Fitting a nanobody to the loops and helices of ArsD

How does a protein grip a surface where greasy side chains sit among polar amides and exposed backbone? Covering the first kind is favorable, but covering the others costs them their hydrogen bonds to water. This is the problem posed by a site on ArsD, the arsenical resistance operon repressor from Bacillales.

The target sequence: MAKIRIYDPALCCPTGVCGPSVDPELTRIATALFMLEKKGADVARYNLGSEPQAFIDEKNVNQLLNDKGTEALPVVVVNDKVELTGKYPTNEQLAKWTGISVQELTKEPKKMKGIELL

The starting nanobody: QVQLQESGGGLVQPGGSLRLSCAASGFTSHELVMSWVRQAPGEGREWVSSIFYHDGSEYYADSVKGRFTIARDNVKNTLYLLMDSLKSDDTAVYYCARFGRDPYGLLMLYWGQGTQVTVSS

Here is the predicted structure of the unmutated complex.
Amino acid sequence: MAKIRIYDPALCCPTGVCGPSVDPELTRIATALFMLEKKGADVARYNLGSEPQAFIDEKNVNQLLNDKGTEALPVVVVNDKVELTGKYPTNEQLAKWTGISVQELTKEPKKMKGIELL
Amino acid sequence: QVQLQESGGGLVQPGGSLRLSCAASGFTSHELVMSWVRQAPGEGREWVSSIFYHDGSEYYADSVKGRFTIARDNVKNTLYLLMDSLKSDDTAVYYCARFGRDPYGLLMLYWGQGTQVTVSS
């Protein structure tokens, strides 16, 4: 099971449900990463605005920021190697790296208590 | 050479206001994000607010939204935190942090020494 680190731009809302519209891609990746954590996968996210030290501590990310600035973000690091820049991984890529099925990554947790849906 | 120095902390009553300053010297470029982080006694560091240098986008922790304002003065090379409606939970040492480059051109995050804010109840 691979170590996965995602270096986000300065997001106000990493889940995509803040503000006047929903960003389905941010919602998809937030759900997938939450499910991976629940299954014991070694995954983490870092926000450039709130966690700038993380972007210094990972030298590959630091180098990308040095070269491209914020256009490099998001950066996906898998087992200490950069796999993606400028985009989030698909659920298929996450499944490949972790061995956890795509089906297990698509379910929203029942405990999203801030959302009342029918 | 590269230095960040916070000032403006002090003792204030609940509901009061303070303005923190972070004076920067020795920086050769302005990059990415400048931040305020605080640390209460016996606790870990808590991010408070950030401002992006190039577009001025501002970000705030939920605990301070609507009460604190981050600002900068490019002429004075100074970062500010305007704190209103202070509560006892805001008692902490406040640090500024800022990106800069070392002599080899590598991005580094620099920290100031901190300034104490105490909100007495």

Every structure here is predicted, and every verdict on binding comes from scoring the modelled interface rather than from measurement. Numbering runs sequentially along each chain, not by an antibody scheme.

At the start, the nanobody's CDR2 and framework Trp47 meet the target loops around Ala10 and Gly49, while CDR3 lies against the helical stretch from Pro52 to Asn66. Each step changes the baseline, the best nanobody so far.

The first step takes leucine 106 to arginine in CDR3. Predicted affinity decreases sharply. The leucine only grazes target Asn62, and the variant cannot be placed reliably, so the contacts leave the loss unexplained.

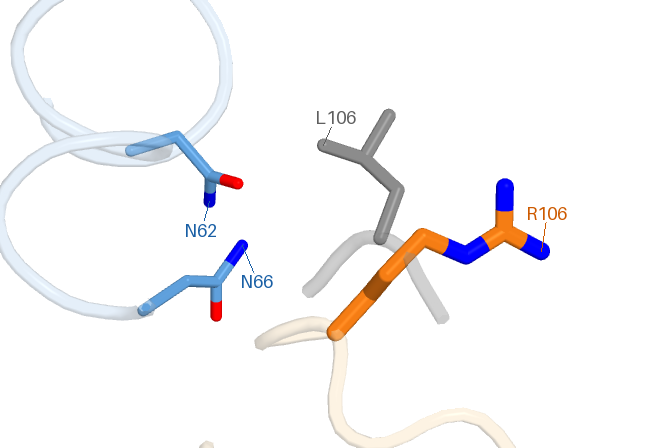
Leucine 106 to arginine near Asn62 and Asn66, with the old side chain gray, the new one orange and target residues blue. Dashes in these pictures mark polar contacts in a single prediction; the discussion ignores those that don't recur across predictions.

Changing serine 50 to methionine and phenylalanine 52 to tyrosine, both in CDR2, is predicted to be damaging. The serine hydrogen-bonds to the backbone of target Gly49, and the phenylalanine rests on Ala10 and Leu48. The new pose is uncertain, though methionine cannot replace the serine's hydroxyl.

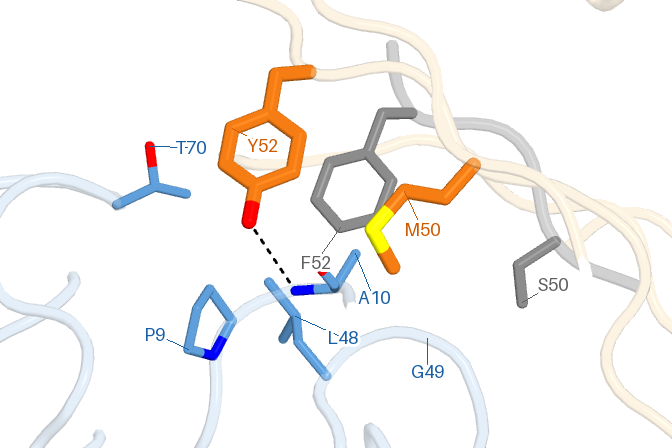
Serine 50 to methionine and phenylalanine 52 to tyrosine, near target Ala10, Leu48 and Gly49.

Next come leucine 32 to phenylalanine in CDR1 and leucine 107 to histidine in CDR3. The pair comes out far behind in the prediction, with no dependable pose. Leu32 skims target Leu65 and Thr70, while Leu107 covers Leu65 and Asn66, a job that polar histidine may do poorly.

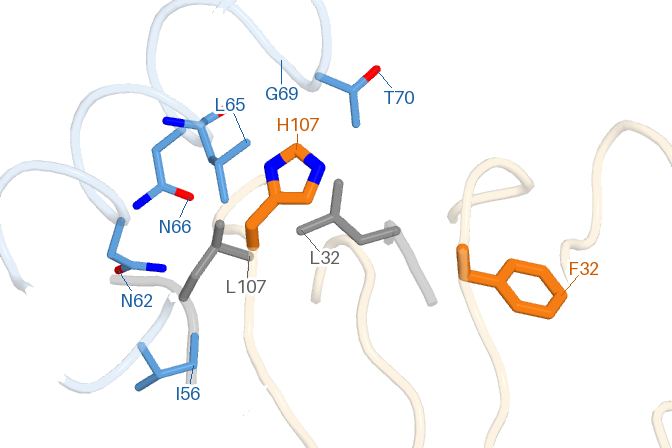
Leucine 32 to phenylalanine and leucine 107 to histidine, near target Leu65, Asn66 and Thr70.

Leucine 32 to histidine, with methionine 108 to leucine in CDR3, is far inferior by the score. Both original residues make only glancing contact, Met108 with target Ile56. Without a trustworthy model, the cause stays open.

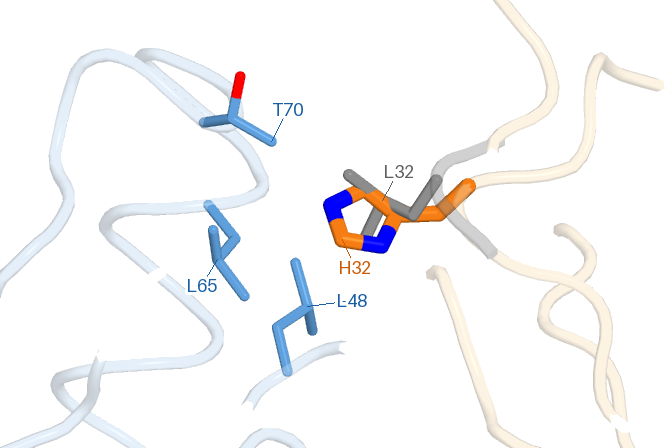
Leucine 32 to histidine, overlaid on the earlier pose beside target Leu48, Leu65 and Thr70.

With serine 35 to arginine in CDR1 and leucine 106 to isoleucine, predicted affinity decreases. Ser35 lies just within reach of target Gly49 and Pro52. Arginine may be too large there, although the variant's placement is unresolved.

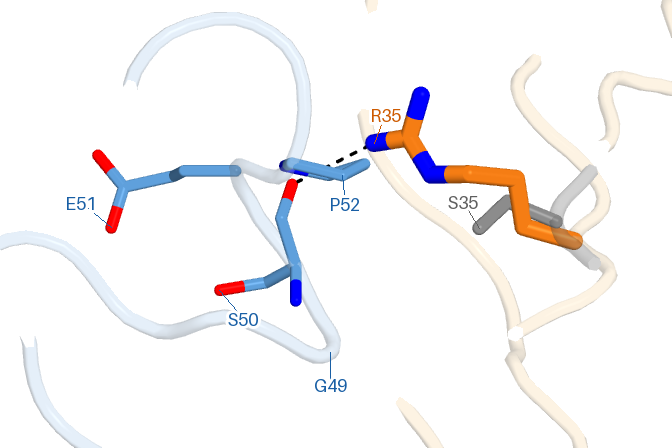
Serine 35 to arginine, beside target Gly49 through Pro52.

Taking serine 50 to arginine and leucine 106 to asparagine is predicted to be strongly deleterious. No convincing pose emerges. A long side chain again replaces the hydroxyl that bonds to target Gly49, so crowding is plausible, but either change could contribute.

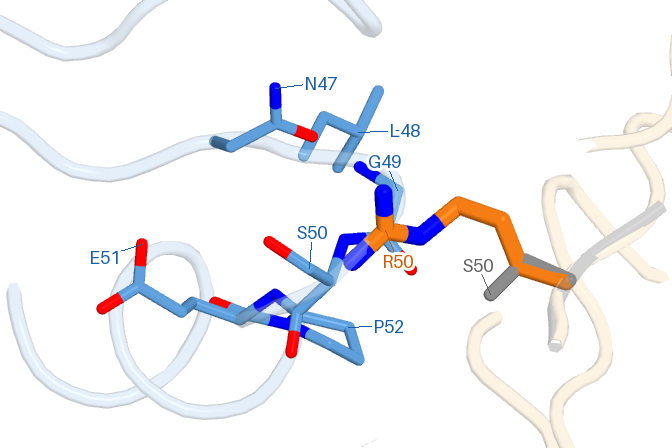
Serine 50 to arginine, overlaid on the earlier pose beside target Asn47 through Pro52.

The next step combines valine 33 to leucine in CDR1 with leucine 106 to arginine. Predicted affinity increases, and both enter the baseline. Where valine hardly reaches the target, leucine settles against Leu48, while Arg106 only brushes target Asn66. Since the arginine alone fares badly, the gain points to the longer side chain at 33.

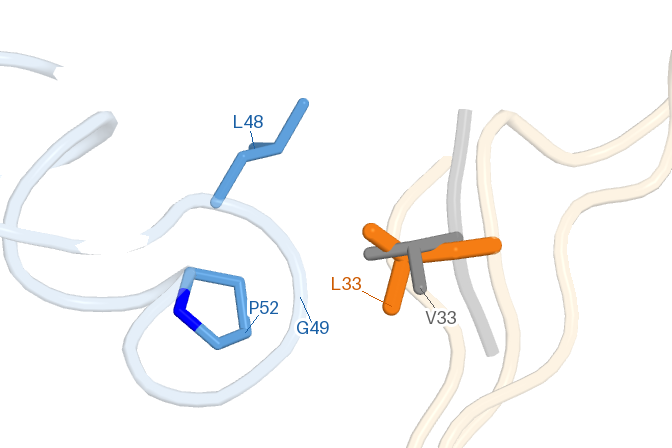
Valine 33 to leucine, near target Leu48, Gly49 and Pro52.

Histidine 54 to glutamate, in CDR2, is predicted to be beneficial and is kept. Neither residue holds a steady contact with the target, so the contacts do not explain the gain.

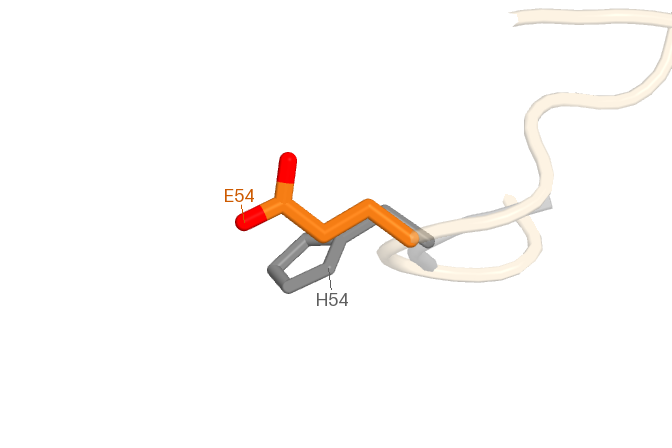
Histidine 54 to glutamate, with no target residue close enough to draw.

Changing tyrosine 59 to arginine in CDR2 and arginine 101 to threonine in CDR3 puts the design far behind in the prediction. The baseline's Tyr59 lies across target Ala10, Leu11 and Cys12, and its Arg101 hydrogen-bonds to both backbone and side chain of target Asn66. Disturbing both patches may be why no reliable pose remains.

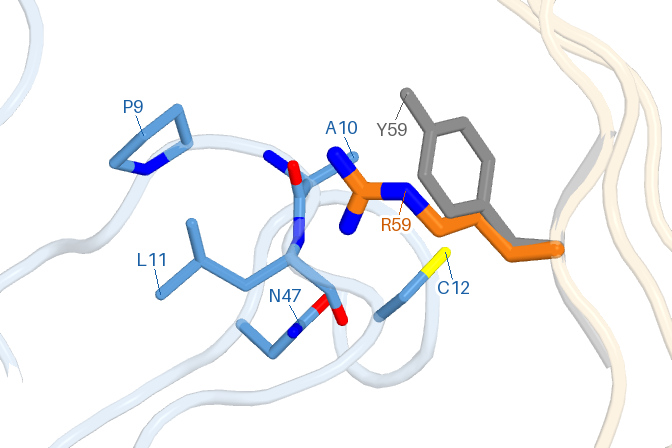
Tyrosine 59 to arginine, overlaid on the earlier pose beside target Ala10, Leu11 and Cys12.

Tyrosine 59 to arginine alone is inferior by the score, though less severely, suggesting that the threonine adds its own cost. Arg59 bonds to the backbone of target Ala10 and touches Cys12, but covers less of the loop. The binder's Ser50 also loses its packing against target Gly49.

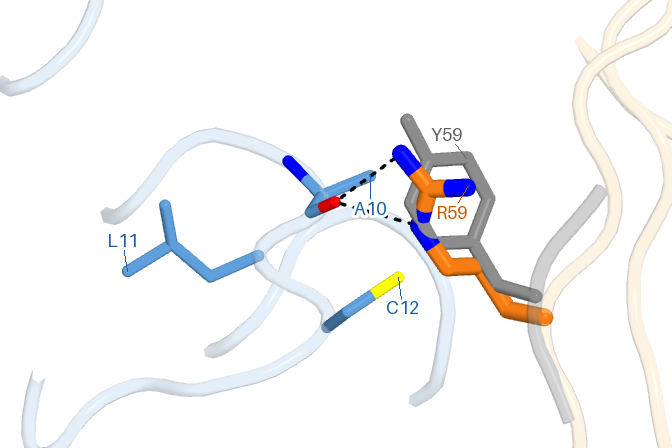
Tyrosine 59 to arginine, near target Ala10, Leu11 and Cys12.

On changing tyrosine 59 to asparagine, predicted affinity decreases. The short amide merely grazes target Ala10, Cys12 and Gly49. A new hydrogen bond from the binder's Leu107 backbone to target Asn66 apparently cannot make up for the missing ring.

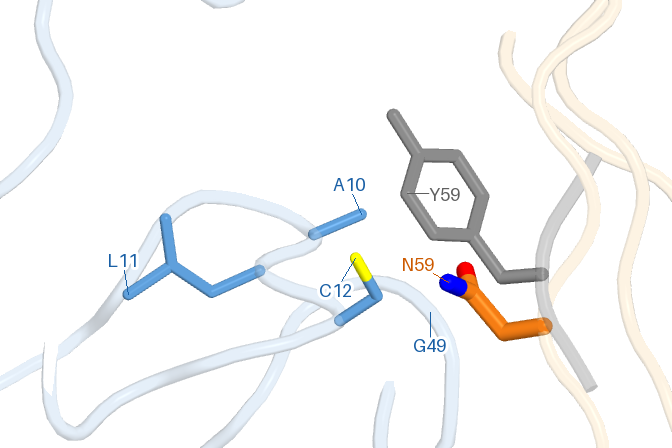
Tyrosine 59 to asparagine, near target Ala10, Leu11, Cys12 and Gly49.

Phenylalanine 52 to isoleucine with tyrosine 59 to alanine is predicted to be deleterious. Isoleucine keeps target Ala10 but gives up Leu48 and Gly49, and alanine makes no lasting contact. Together they probably leave too little surface against the loops.

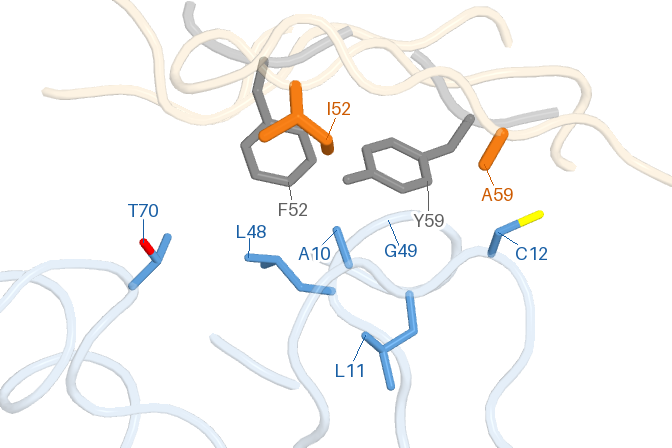
Phenylalanine 52 to isoleucine and tyrosine 59 to alanine, near target Ala10, Cys12 and Leu48.

In CDR3, methionine 108 to arginine and leucine 109 to histidine are predicted to be very damaging. Position 108 still only skims target Ile56. Position 109 shifts from target Pro52 and Gln53 to Pro52 and Ile56, and the binder's Leu107 loses its backbone bond to target Asn62, hinting that the loop sits less well.

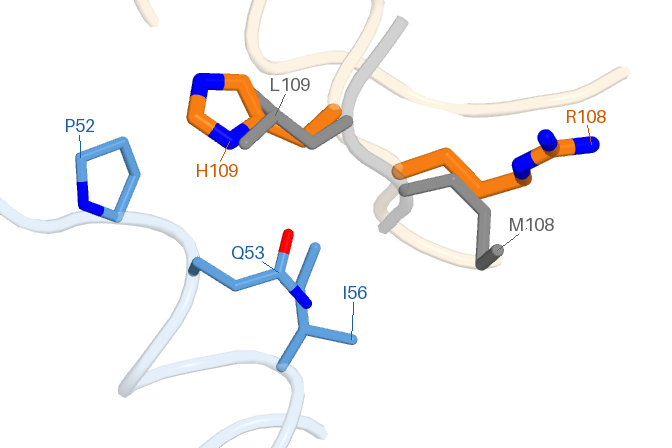
Methionine 108 to arginine and leucine 109 to histidine, near target Pro52, Gln53 and Ile56.

Phenylalanine 52 to methionine, together with phenylalanine 99 to leucine in CDR3, comes out ahead in the prediction and becomes the baseline. Both touch less of the target: Met52 retains only Ala10, and Leu99 keeps Ile56 while releasing Leu48, Pro52 and Leu65. However, hydrogen bonds appear from Glu54 to target Thr70 and from the Gly105 backbone to target Asn66. The slimmer side chains may let the nanobody settle differently, though neither can be credited alone.

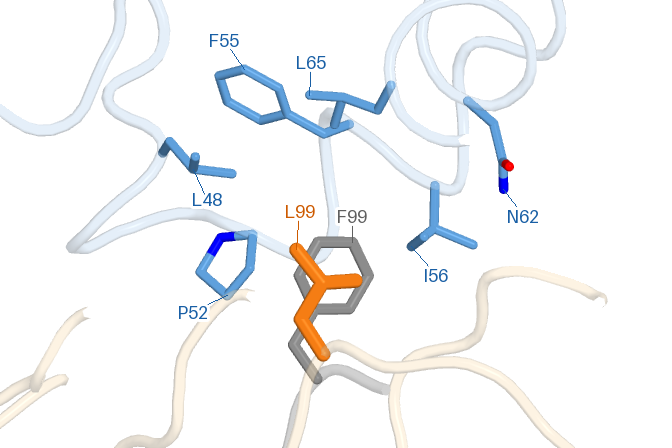
Phenylalanine 99 to leucine, near target Leu48, Pro52, Ile56 and Leu65.

With serine 50 to glycine, predicted affinity decreases. The hydrogen bond and packing against target Gly49 vanish, Leu33 slides from target Leu48 toward Gly49 and Pro52, and Glu54 lets go of target Thr70. The serine seems to help hold its neighbors in register.

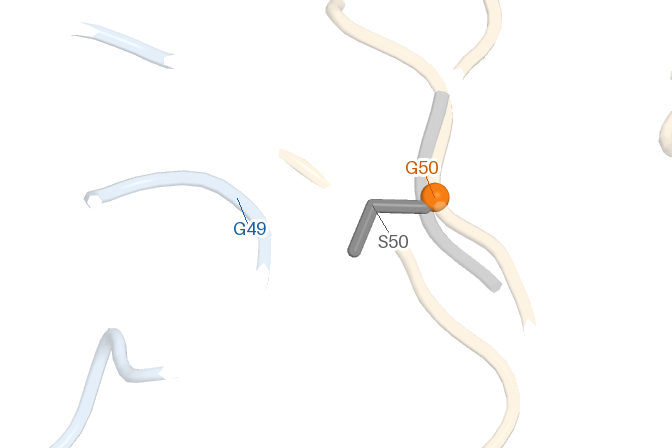
Serine 50 to glycine, beside target Gly49.

Pairing methionine 108 to arginine with leucine 109 to asparagine is inferior by the score. Arg108 remains at the fringe of target Ile56. Asn109 hydrogen-bonds to target Gln53 but loses leucine's packing there and on Pro52, which looks like a poor trade.

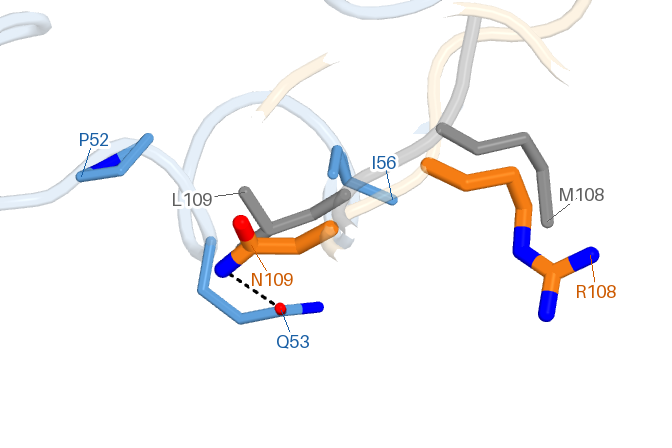
Methionine 108 to arginine and leucine 109 to asparagine, near target Pro52, Gln53 and Ile56.

Leucine 32 to isoleucine and leucine 33 to glutamine are together predicted to be advantageous, and both are kept. Position 32 rests on target Leu65 before and after. Gln33 preserves the packing against target Leu48 and adds hydrogen bonds to the backbone of Leu48 and Gly49. Satisfying that backbone is a plausible reason for the gain, though neither change is tested alone.

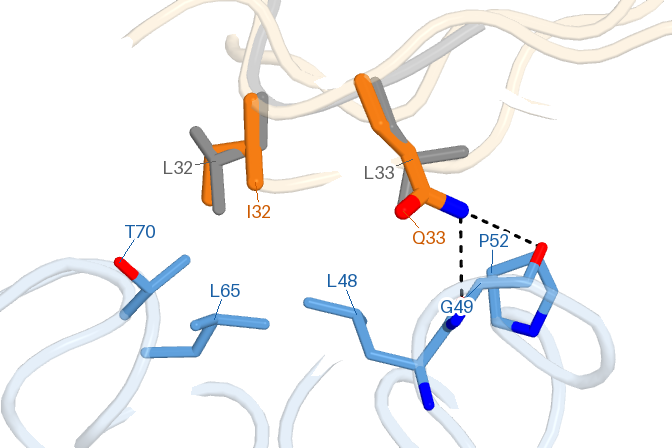
Leucine 32 to isoleucine and leucine 33 to glutamine, near target Leu48, Gly49 and Leu65.

After serine 50 to arginine and leucine 99 to glutamate, predicted affinity decreases steeply. The variant has no credible pose. It removes the hydroxyl that bonds to target Gly49 and puts a charge where leucine meets target Ile56, either of which could be costly.

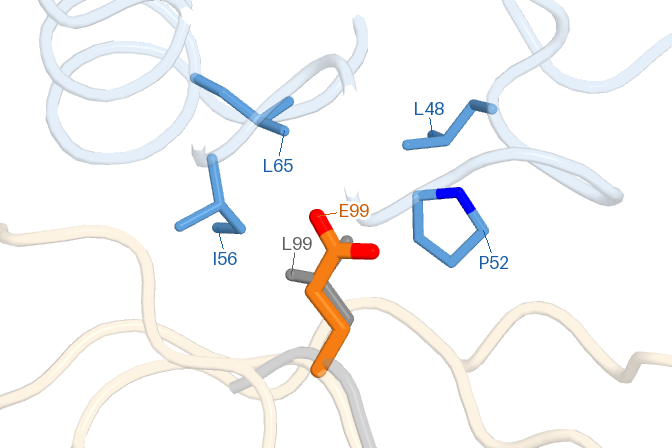
Leucine 99 to glutamate, overlaid on the earlier pose beside target Leu48, Pro52, Ile56 and Leu65.

The best design overall carries Ile32, Gln33, Met52, Glu54, Leu99 and Arg106. It comes out far ahead of the start in the prediction, with a confidently modelled interface.

Its sequence: QVQLQESGGGLVQPGGSLRLSCAASGFTSHEIQMSWVRQAPGEGREWVSSIMYEDGSEYYADSVKGRFTIARDNVKNTLYLLMDSLKSDDTAVYYCARLGRDPYGRLMLYWGQGTQVTVSS

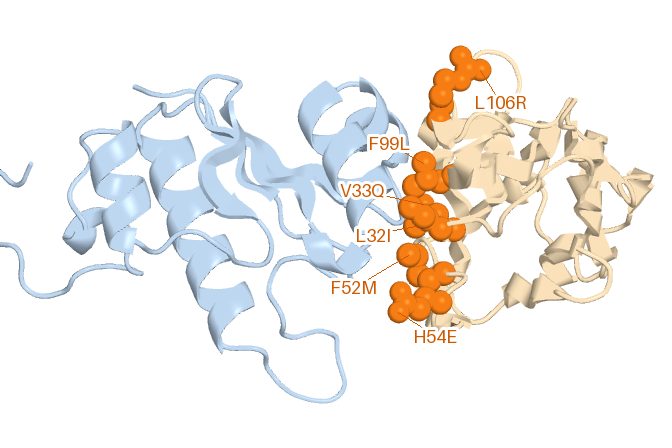
The final complex, with the target pale blue, the binder pale orange and side chains that differ from the start as orange spheres.

Against the target's loops, the predictions favor hydrogen bonds to exposed backbone: the binder's Gln33, Trp47 and Ser50 all converge on target Gly49. Beside them, they favor an aromatic Tyr59 spanning target Ala10 to Cys12, with Met52 also against Ala10.

Against the helices, they favor medium-sized aliphatic side chains: Ile32 and Leu107 on target Leu65, Leu99 on target Ile56, and Leu109 on target Pro52 and Gln53. Arg101 and the CDR3 backbone supply hydrogen bonds to target Asn66 and, through Leu107, Asn62.

The predictions argue against replacing the binder's Ser50 or Tyr59 and, less certainly because those changes come in pairs, against rings at 32, arginine at 35, threonine at 101, and polar or charged residues at 99, 107 and 109. At this site, they favor a side chain's new hydrogen bond when it comes on top of existing packing rather than in place of it.